# Fitting a minibinder to an SCP2 domain

A methionine on one of the target's helices sits at the center of this site, touched by both helices of a 64-residue minibinder. The target is an SCP2 sterol-binding domain-containing protein from Actinomycetota.

Target sequence: MSKYLTQEWLDETGKMADSQPERPGASARMQYVITGGPEGDIKYYWILENGKILESKLGELPDSDFTMTLTYDDSVKVQKGELDANAAFMQGRMKVTGNMGKLMTLMPLTNSPEYKALQEEIREITEY

Starting binder: GPFSEAELEEAIRKLRQLFKSYEQKIREAAKNGKISPKEARKKLRELRAREKENIAKIREQNQQ

Structure prediction before any mutation:
């Protein structure tokens, strides 16, 4: 069990993602900003290369492709599977800035059954 | 960003497809009585505004 939005949680979830299939071209430098949580605002990022996570760290990535911003409460709902990430985007609950076209190219990955199974596994090890 | 014109238009097409699928869900919910016609009209107006804003952002950001 790892606490949500800690470096330990990012390390553990990154290792769990090692089993994801390689997806040529599914590459992006993705910034997350989670606002209004119990410990304030948290920034973290993923560096994705061909469907694999090369790096996941707390902090700000200086040359990110895009930034996804959510409130803490909405991010917890997404993490728990109570709010679909695509729906959050379309409802204006997830704000995207930067290269949105790059984000759109990742949709086959995020809609894949392998990715959905990983999200279920992550939910089982996540504490709030 | 460095998107070619073709890549930009494909990204916009994918974005429009996503918004269209969600619009259909709203219309179906209204037809099934899950939301009122007034609620559906409000949700559709908000959805169309978000779609327009996001398309404009993609075009503006690609010019940089």
């Amino acid at each position: 069990m790892s606490k949500y939005l800690t470096q330990e949680w990012l390390d553990e979830t990154g290792k769990m993602a090692d089993s994801q299939p390689e997806r040529p071209g599914a590459s992006a430098r993705m910034q997350y900003v989670i606002t209004g949580g119990p410990e304030g605002d948290i920034k973290y990022y993923w560096i994705l290369e061909n469907g694999k996570i090369l790096e996941s760290k707390l902090g700000e990535l200086p040359d990110s492709d895009f930034t996804m911003t959510l409130t803490y409460d909405d991010s917890v709902k997404v993490q728990k599977g109570e709010l679909d990430a695509n729906a959050a985007f379309m409802q204006g609950r997830m704000k995207v800035t930067g290269n949105m076209g790059k984000l759109m190219t990742l949709m086959p990955l995020t809609n894949s059954p392998e990715y959905k199974a990983l999200q279920e596994e992550i939910r089982e090890i996540t504490e709030y | 960003g460095p998107f070619s014109e073709a890549e930009l238009e494909e990204a916009i097409r994918k974005l429009r497809q996503l918004f269209k699928s969600y619009e259909q869900k709203i219309r179906e919910a209204a037809k099934n009585g899950k939301i009122s016609p007034k609620e559906a009209r409000k949700k559709l107006r908000e959805l169309r505004a978000r779609e327009k804003e996001n398309i404009a952002k993609i075009r503006e950001q690609n010019q940089q």

That methionine, M90, belongs to a target patch that also includes N86, F89 and Q91. A second patch runs from G98 to M107 and contains M100 and M104. Every structure and outcome here is computed, with no binding measured. Each mutant is made from the running best, initially the starting binder, and compared with it.

## 1. L18→V

What happens when the binder's L18 becomes valine?

Predicted binding is reduced. In helix 1, leucine lies against the target's N86, F89, M90 and M107, whereas the valine mutant cannot be placed reliably on the target. The shorter side chain probably falls short of this largely nonpolar surface. L18 stays.

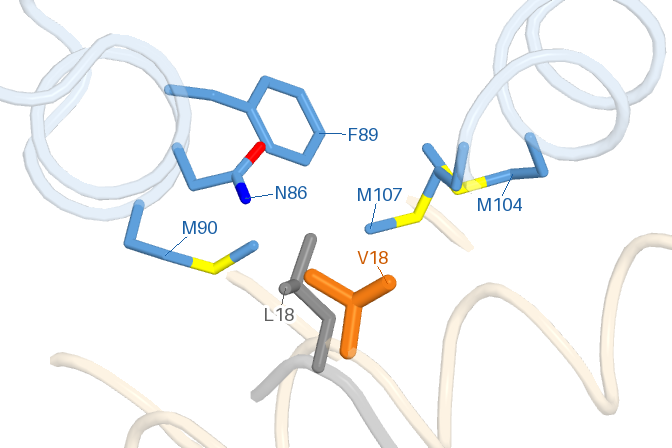
L18→V, with the old side chain in gray, the new one in orange, and target residues N86, F89, M90, M104 and M107 in blue. Here and below, any dashes link polar atoms that lie close in one sampled model; only those that persist from model to model count as bonds in the text.

## 2. L15→F

How does phenylalanine fare in place of the binder's L15?

The mutant is predicted to bind worse and is dropped. L15, in helix 1, rests on the target's F89 and M104, and with phenylalanine the binder's position becomes uncertain. Both side chains are hydrophobic, so the rigid ring may simply be the wrong shape.

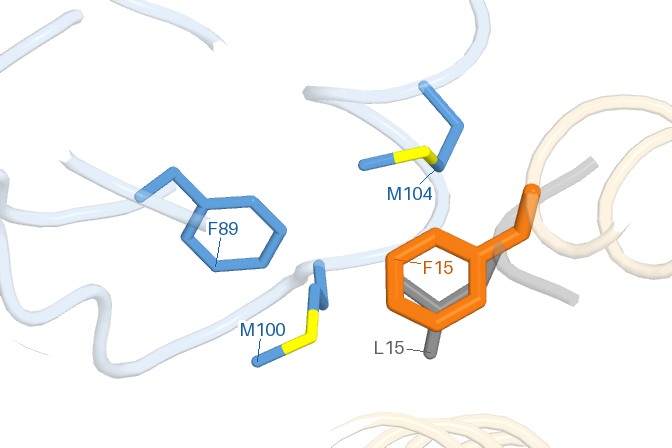
L15→F beside the target's F89, M100 and M104.

## 3. N54→M

What does methionine do at binder position 54, in helix 2?

It is predicted to destabilize the complex, so N54 remains. Asparagine touches the target's M100, but the mutant has no dependable binding arrangement. Although M100 is nonpolar, a flexible hydrophobic partner apparently is not enough here.

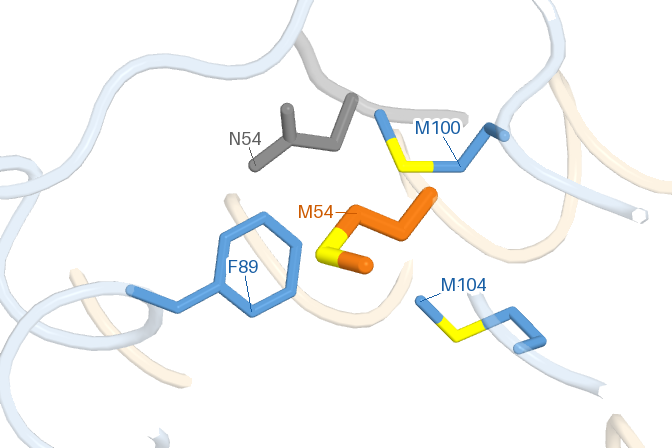
N54→M near the target's F89, M100 and M104.

## 4. R50→M

What if methionine replaces the binder's R50?

Predicted binding is reduced, and arginine is kept. From helix 2, R50 hydrogen-bonds to the backbone of the target's M90 and leans on Q91. Methionine's side chain cannot donate that bond, which may be why the mutant finds no convincing position.

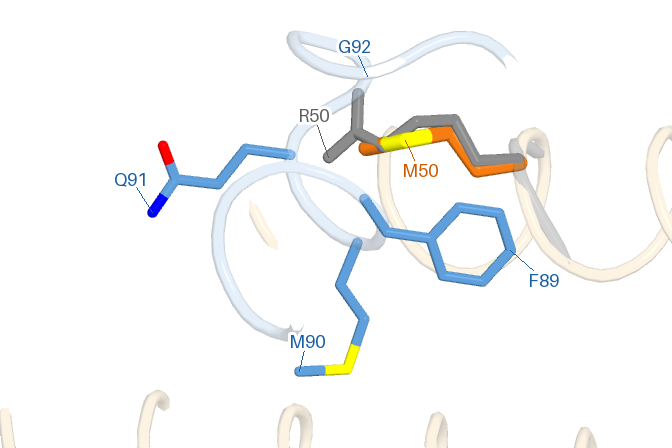
R50→M, overlaid on the earlier design's pose, with the target's F89, M90, Q91 and G92.

## 5. Y22→N

How does the binder respond when Y22 becomes asparagine?

It is predicted to bind worse. This helix 1 tyrosine lies against the target's M90 and Q91 and hydrogen-bonds to Q91; with asparagine, the interface is poorly defined. Asparagine can form hydrogen bonds too, but likely lacks the reach and surface of the ring. Y22 stays.

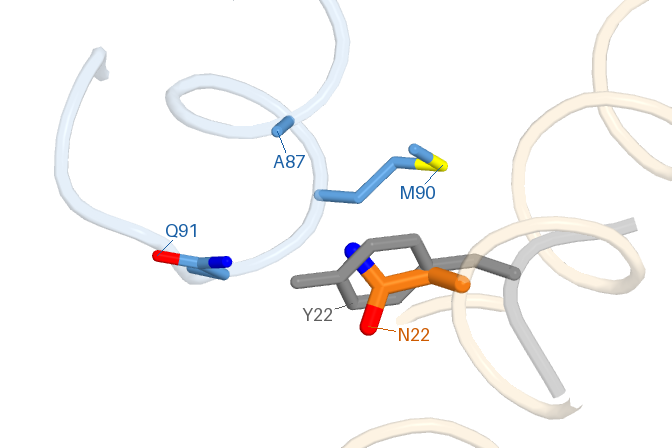
Y22→N next to the target's A87, M90 and Q91.

## 6. L18→F

What comes of enlarging the binder's L18 to phenylalanine?

The mutation is predicted to destabilize the complex and is discarded. Leucine's contacts with the target's N86, F89, M90 and M107 give way to an uncertain placement. Since valine also falls behind, the site seems to select for leucine's size and shape.

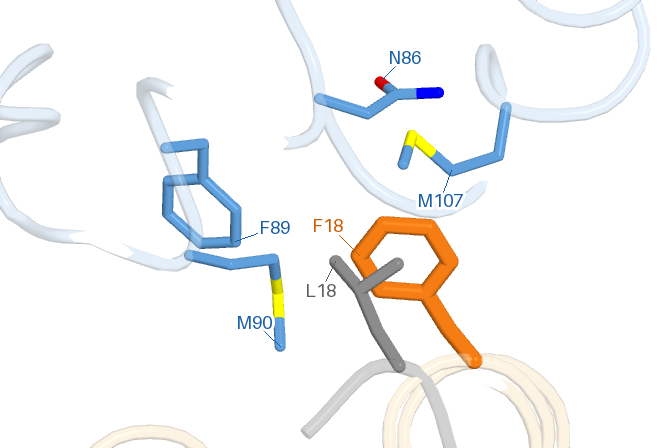
L18→F among the target's N86, F89, M90 and M107.

## 7. S21→G

What follows when the binder's S21 becomes glycine?

Predicted binding is essentially unchanged, and the running best keeps serine. Neither residue makes consistent contact with the target from this spot in helix 1. Glycine often weakens helices, but no such cost is evident here.

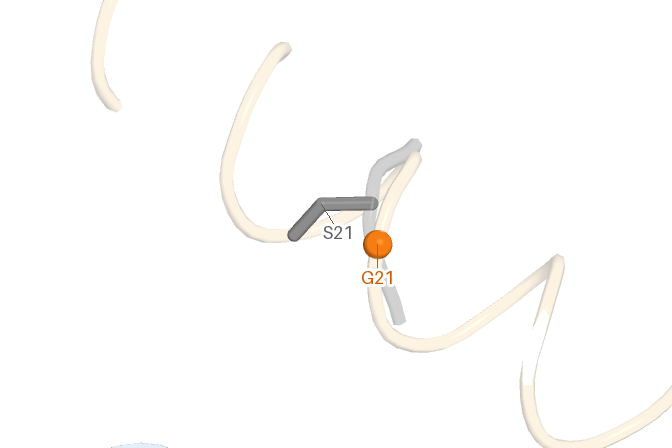
S21→G, with no target residue near enough to be drawn.

## 8. L15→P

What is the effect of proline in place of the binder's L15?

Predicted binding is reduced, so leucine remains. L15 meets the target's F89 and M104, while the proline mutant has no well-defined interface. Proline is shorter and lacks a backbone amide hydrogen, so it may both lose that packing and distort helix 1.

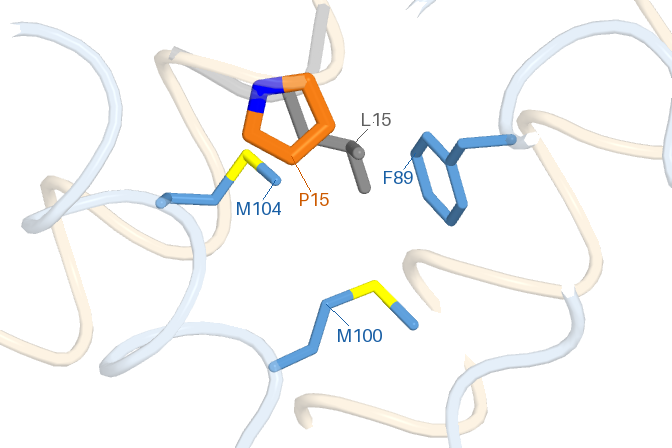
L15→P, overlaid on the earlier design's pose, with the target's F89, M100 and M104.

## 9. N54→Y

How does tyrosine fare in place of the binder's N54?

Predicted binding is greatly improved, and this mutant becomes the running best. Asparagine touches only the target's M100; tyrosine keeps that contact, lies against F89 and hydrogen-bonds to the F89 backbone. The binder's R50 also gains contact with the target's G92, and its I58 with G101. A rigid ring tipped with a hydroxyl probably supplies both packing and a polar anchor, a pairing that methionine cannot offer.

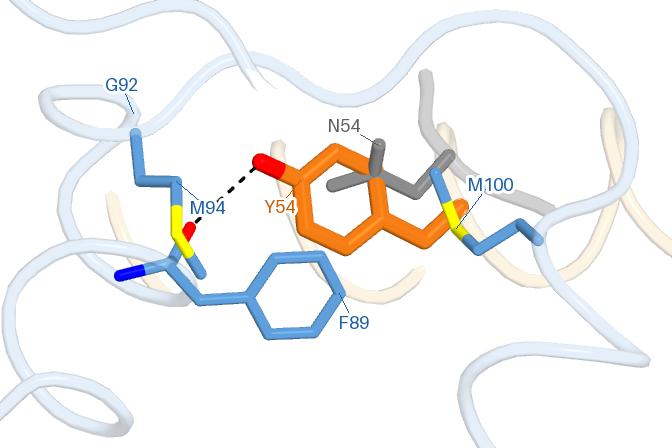
N54→Y with the target's F89, G92, M94 and M100.

## 10. I58→W

With Y54 in place, what if the binder's I58 becomes tryptophan?

The mutant is predicted to bind far worse, and I58 stays. In helix 2, isoleucine contacts the target's M100 and G101, while tryptophan contacts M100 and M104. The binder's R50 gains packing against M90, but its Y54 loses touch with M100. The bulky ring may be disturbing the neighboring tyrosine's fit.

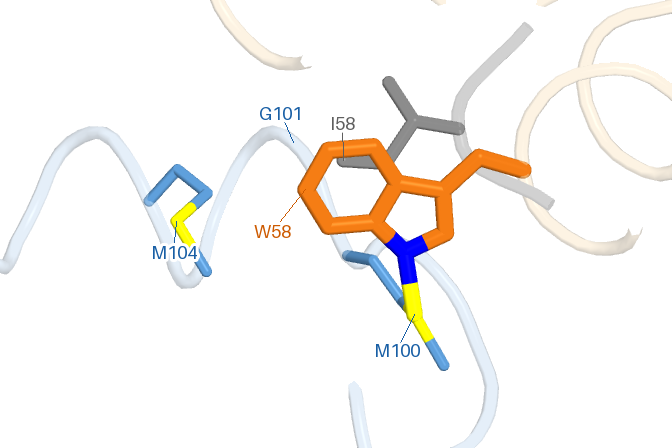
I58→W beside the target's M100, G101 and M104.

## 11. F3→W

What does tryptophan do in place of F3, in the binder's opening loop?

It reduces predicted binding and is not kept. Phenylalanine rests on the target's G101 and T105, whereas tryptophan meets N99 instead. The binder also loses packing from Y22 to Q91 and from I58 to G101, though R50 gains it with M90. The larger ring may shift the binder on the site.

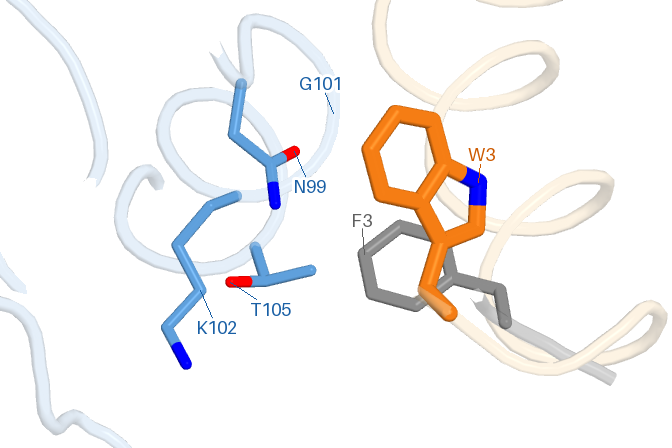
F3→W near the target's N99, G101, K102 and T105.

## 12. L15→A

What happens when the binder's L15 is shortened to alanine?

Predicted binding is sharply reduced, and leucine is retained. L15 spans the target's F89 and M104, but the alanine mutant cannot be positioned with confidence. A methyl group is probably too small to bridge them. With phenylalanine and proline also faring worse, leucine appears closely matched to this space.

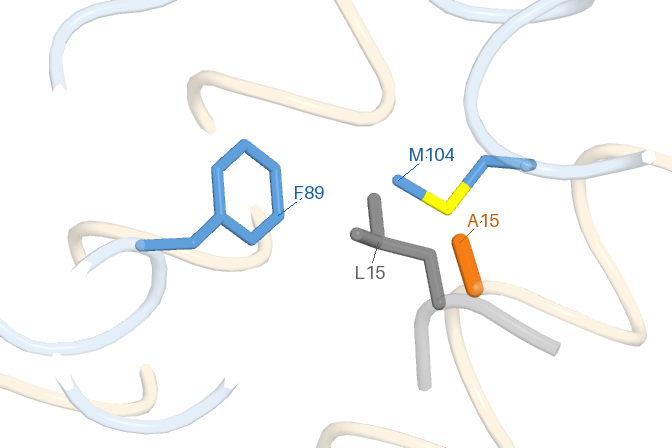
L15→A with the target's F89 and M104.

## 13. L47→A

And when the binder's L47 is shortened to alanine?

Predicted binding is about the same, so the running best stands. Leucine reaches the target's M90 from helix 2, while alanine has no lasting contact, and the binder's Y22 loses its contact with the target's A87. These interactions seem to contribute little.

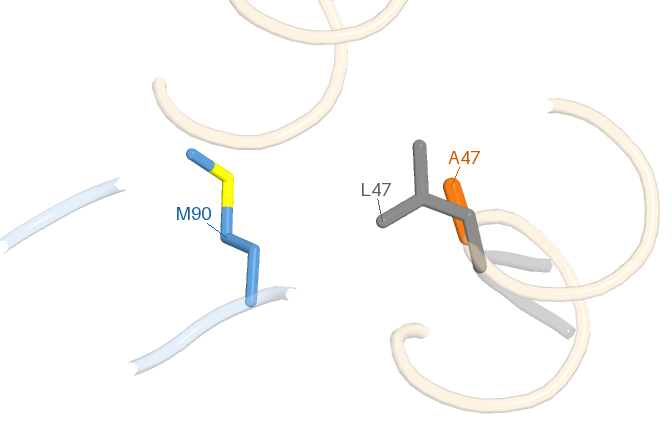
L47→A beside the target's M90.

## 14. F19→H

How does histidine compare with the binder's F19, in helix 1?

The mutant is predicted to bind worse and is set aside. Phenylalanine sits against the target's M90, which histidine only grazes. The binder's K14 picks up the target's M104, M107 and P108, but its L15 loses F89. A smaller, more polar ring likely covers the methionine less well.

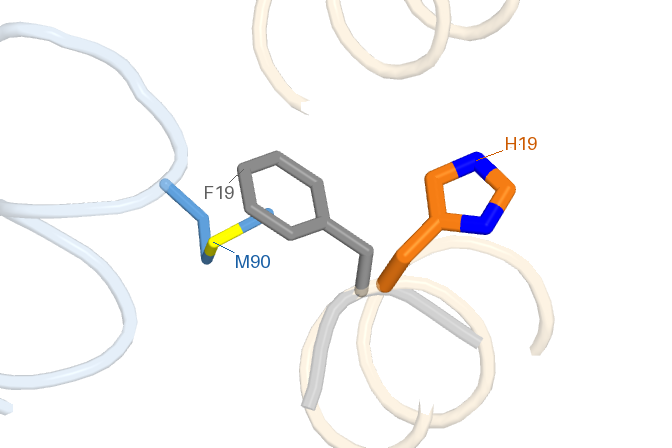
F19→H next to the target's M90.

## 15. Q61→I

What if isoleucine replaces the binder's Q61, in helix 2?

Predicted binding holds roughly steady, and Q61 remains. Glutamine hydrogen-bonds to the target's backbone at G98 and M100, whereas isoleucine just brushes G98 and N99. New contacts from the binder's A11 to G101 and from its K14 to M104 might compensate, or the hydrogen bonds may be worth little.

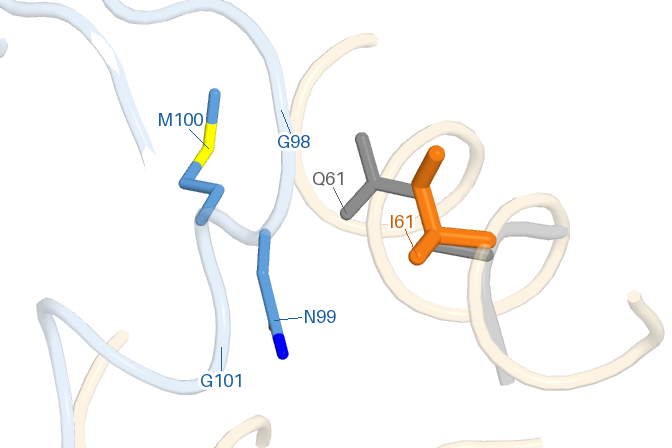
Q61→I with the target's G98, N99, M100 and G101.

## 16. F19→Q

What does glutamine do in place of the binder's F19?

It is predicted to destabilize the complex, so F19 stays. Glutamine still contacts the target's M90, but the binder's L15 and L18 both lose the target's F89. L15 gains M90, and the binder's K14 gains M107 and P108. Taken with histidine, this suggests that a large nonpolar ring here helps keep helix 1 seated on F89.

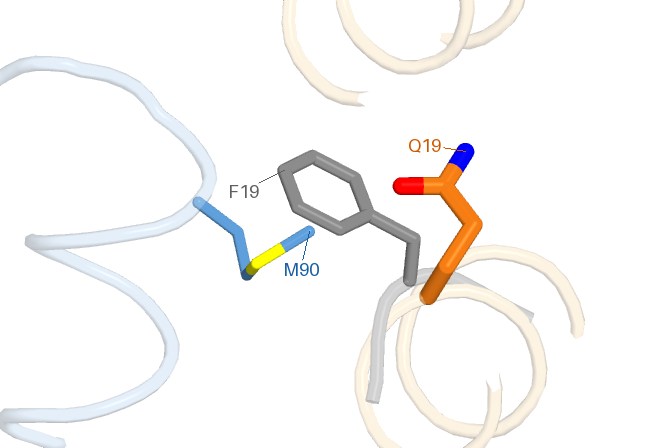
F19→Q beside the target's M90.

## 17. Q61→D

How does aspartate fare in place of the binder's Q61?

Predicted binding is effectively unchanged, and the mutation is not carried forward. The hydrogen bonds to the target's G98 and M100 backbone give way to a glancing contact with G98. As no contacts are gained elsewhere, those bonds seem dispensable, perhaps because water can take their place.

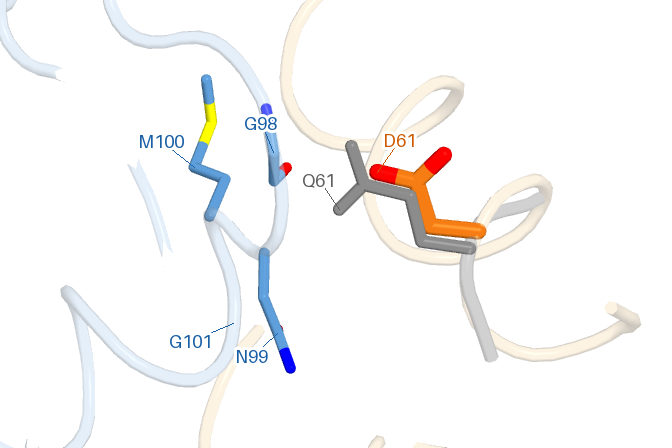
Q61→D near the target's G98, N99, M100 and G101.

## 18. R50→Y

What comes of exchanging the binder's R50 for tyrosine?

The mutant is predicted to bind much worse, and R50 is kept. Arginine hydrogen-bonds to the target's backbone at M90 and Q91 and lies along Q91 and G92; with tyrosine, no reliable arrangement emerges. Like methionine, tyrosine presumably cannot replace a long, flexible side chain ending in several hydrogen-bond donors.

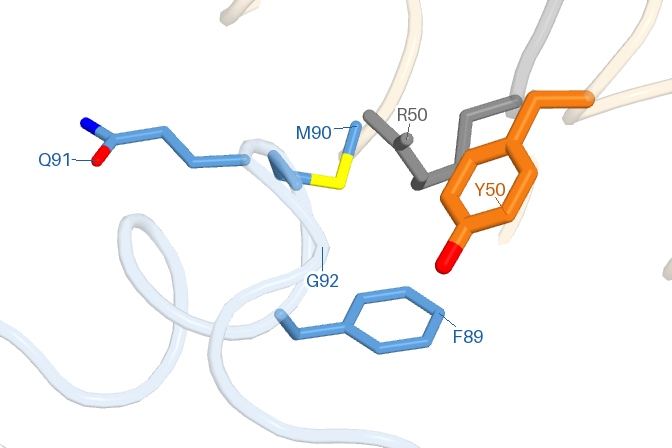
R50→Y with the target's F89, M90, Q91 and G92.

## 19. A11→I

What happens when the binder's A11, in helix 1, becomes isoleucine?

The mutation is predicted to stabilize the complex and joins the running best. Alanine scarcely reaches the target's G101 and M104, while isoleucine settles against both and against T105. The larger hydrophobic side chain probably fills a gap, outweighing the lost contact between the binder's L18 and the target's M107.

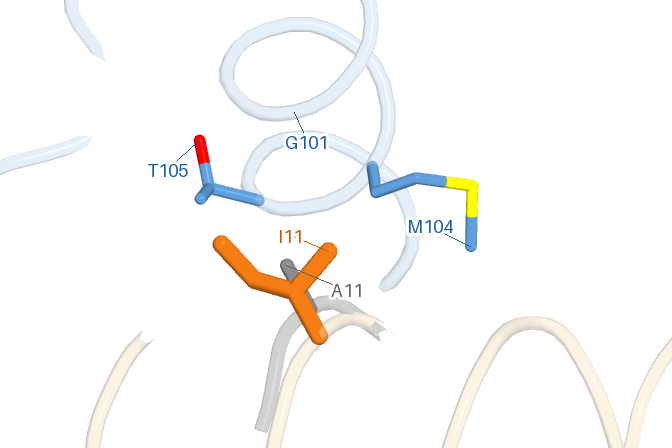
A11→I beside the target's G101, M104 and T105.

## The resulting design

The best design overall carries N54→Y and A11→I. It is predicted to bind far better than the starting binder, and its interface is modelled with confidence.

Final binder: GPFSEAELEEIIRKLRQLFKSYEQKIREAAKNGKISPKEARKKLRELRAREKEYIAKIREQNQQ

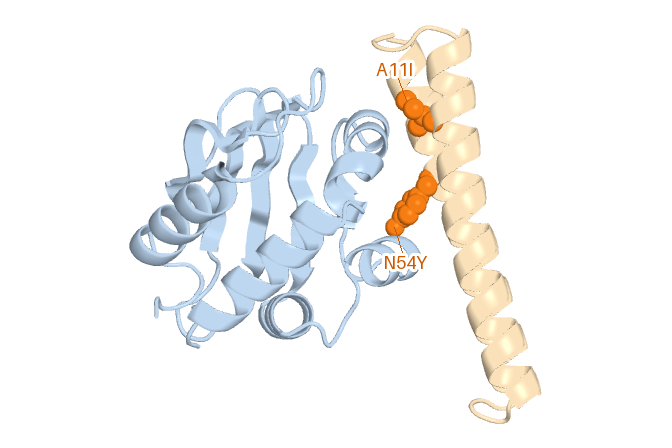
The whole final complex, with the target in pale blue, the binder in pale orange, and the side chains introduced by A11→I and N54→Y as orange spheres.

## What does this target want from a binder?

The predictions favor closely fitted hydrophobic side chains over the target's F89, M90, M100 and M104. On binder helix 1, that means isoleucine at 11, leucines at 15 and 18, and phenylalanine at 19. Isoleucine at 58 and phenylalanine at 3 extend the coverage around the target's M100, G101 and T105.

They also favor long side chains that combine packing with hydrogen bonds. The binder's Y54 bonds to the backbone of the target's F89, its R50 to the backbone of M90 and Q91, and its Y22 to Q91. Binder positions 21, 47 and 61 appear more forgiving, at least for the substitutions tried.

The changes to avoid in the binder, by these predictions, are resizing the leucines at 15 and 18, putting proline at 15, making 19 polar, shortening Y22, using methionine at 54, giving up arginine at 50, and placing tryptophan at 3 or 58.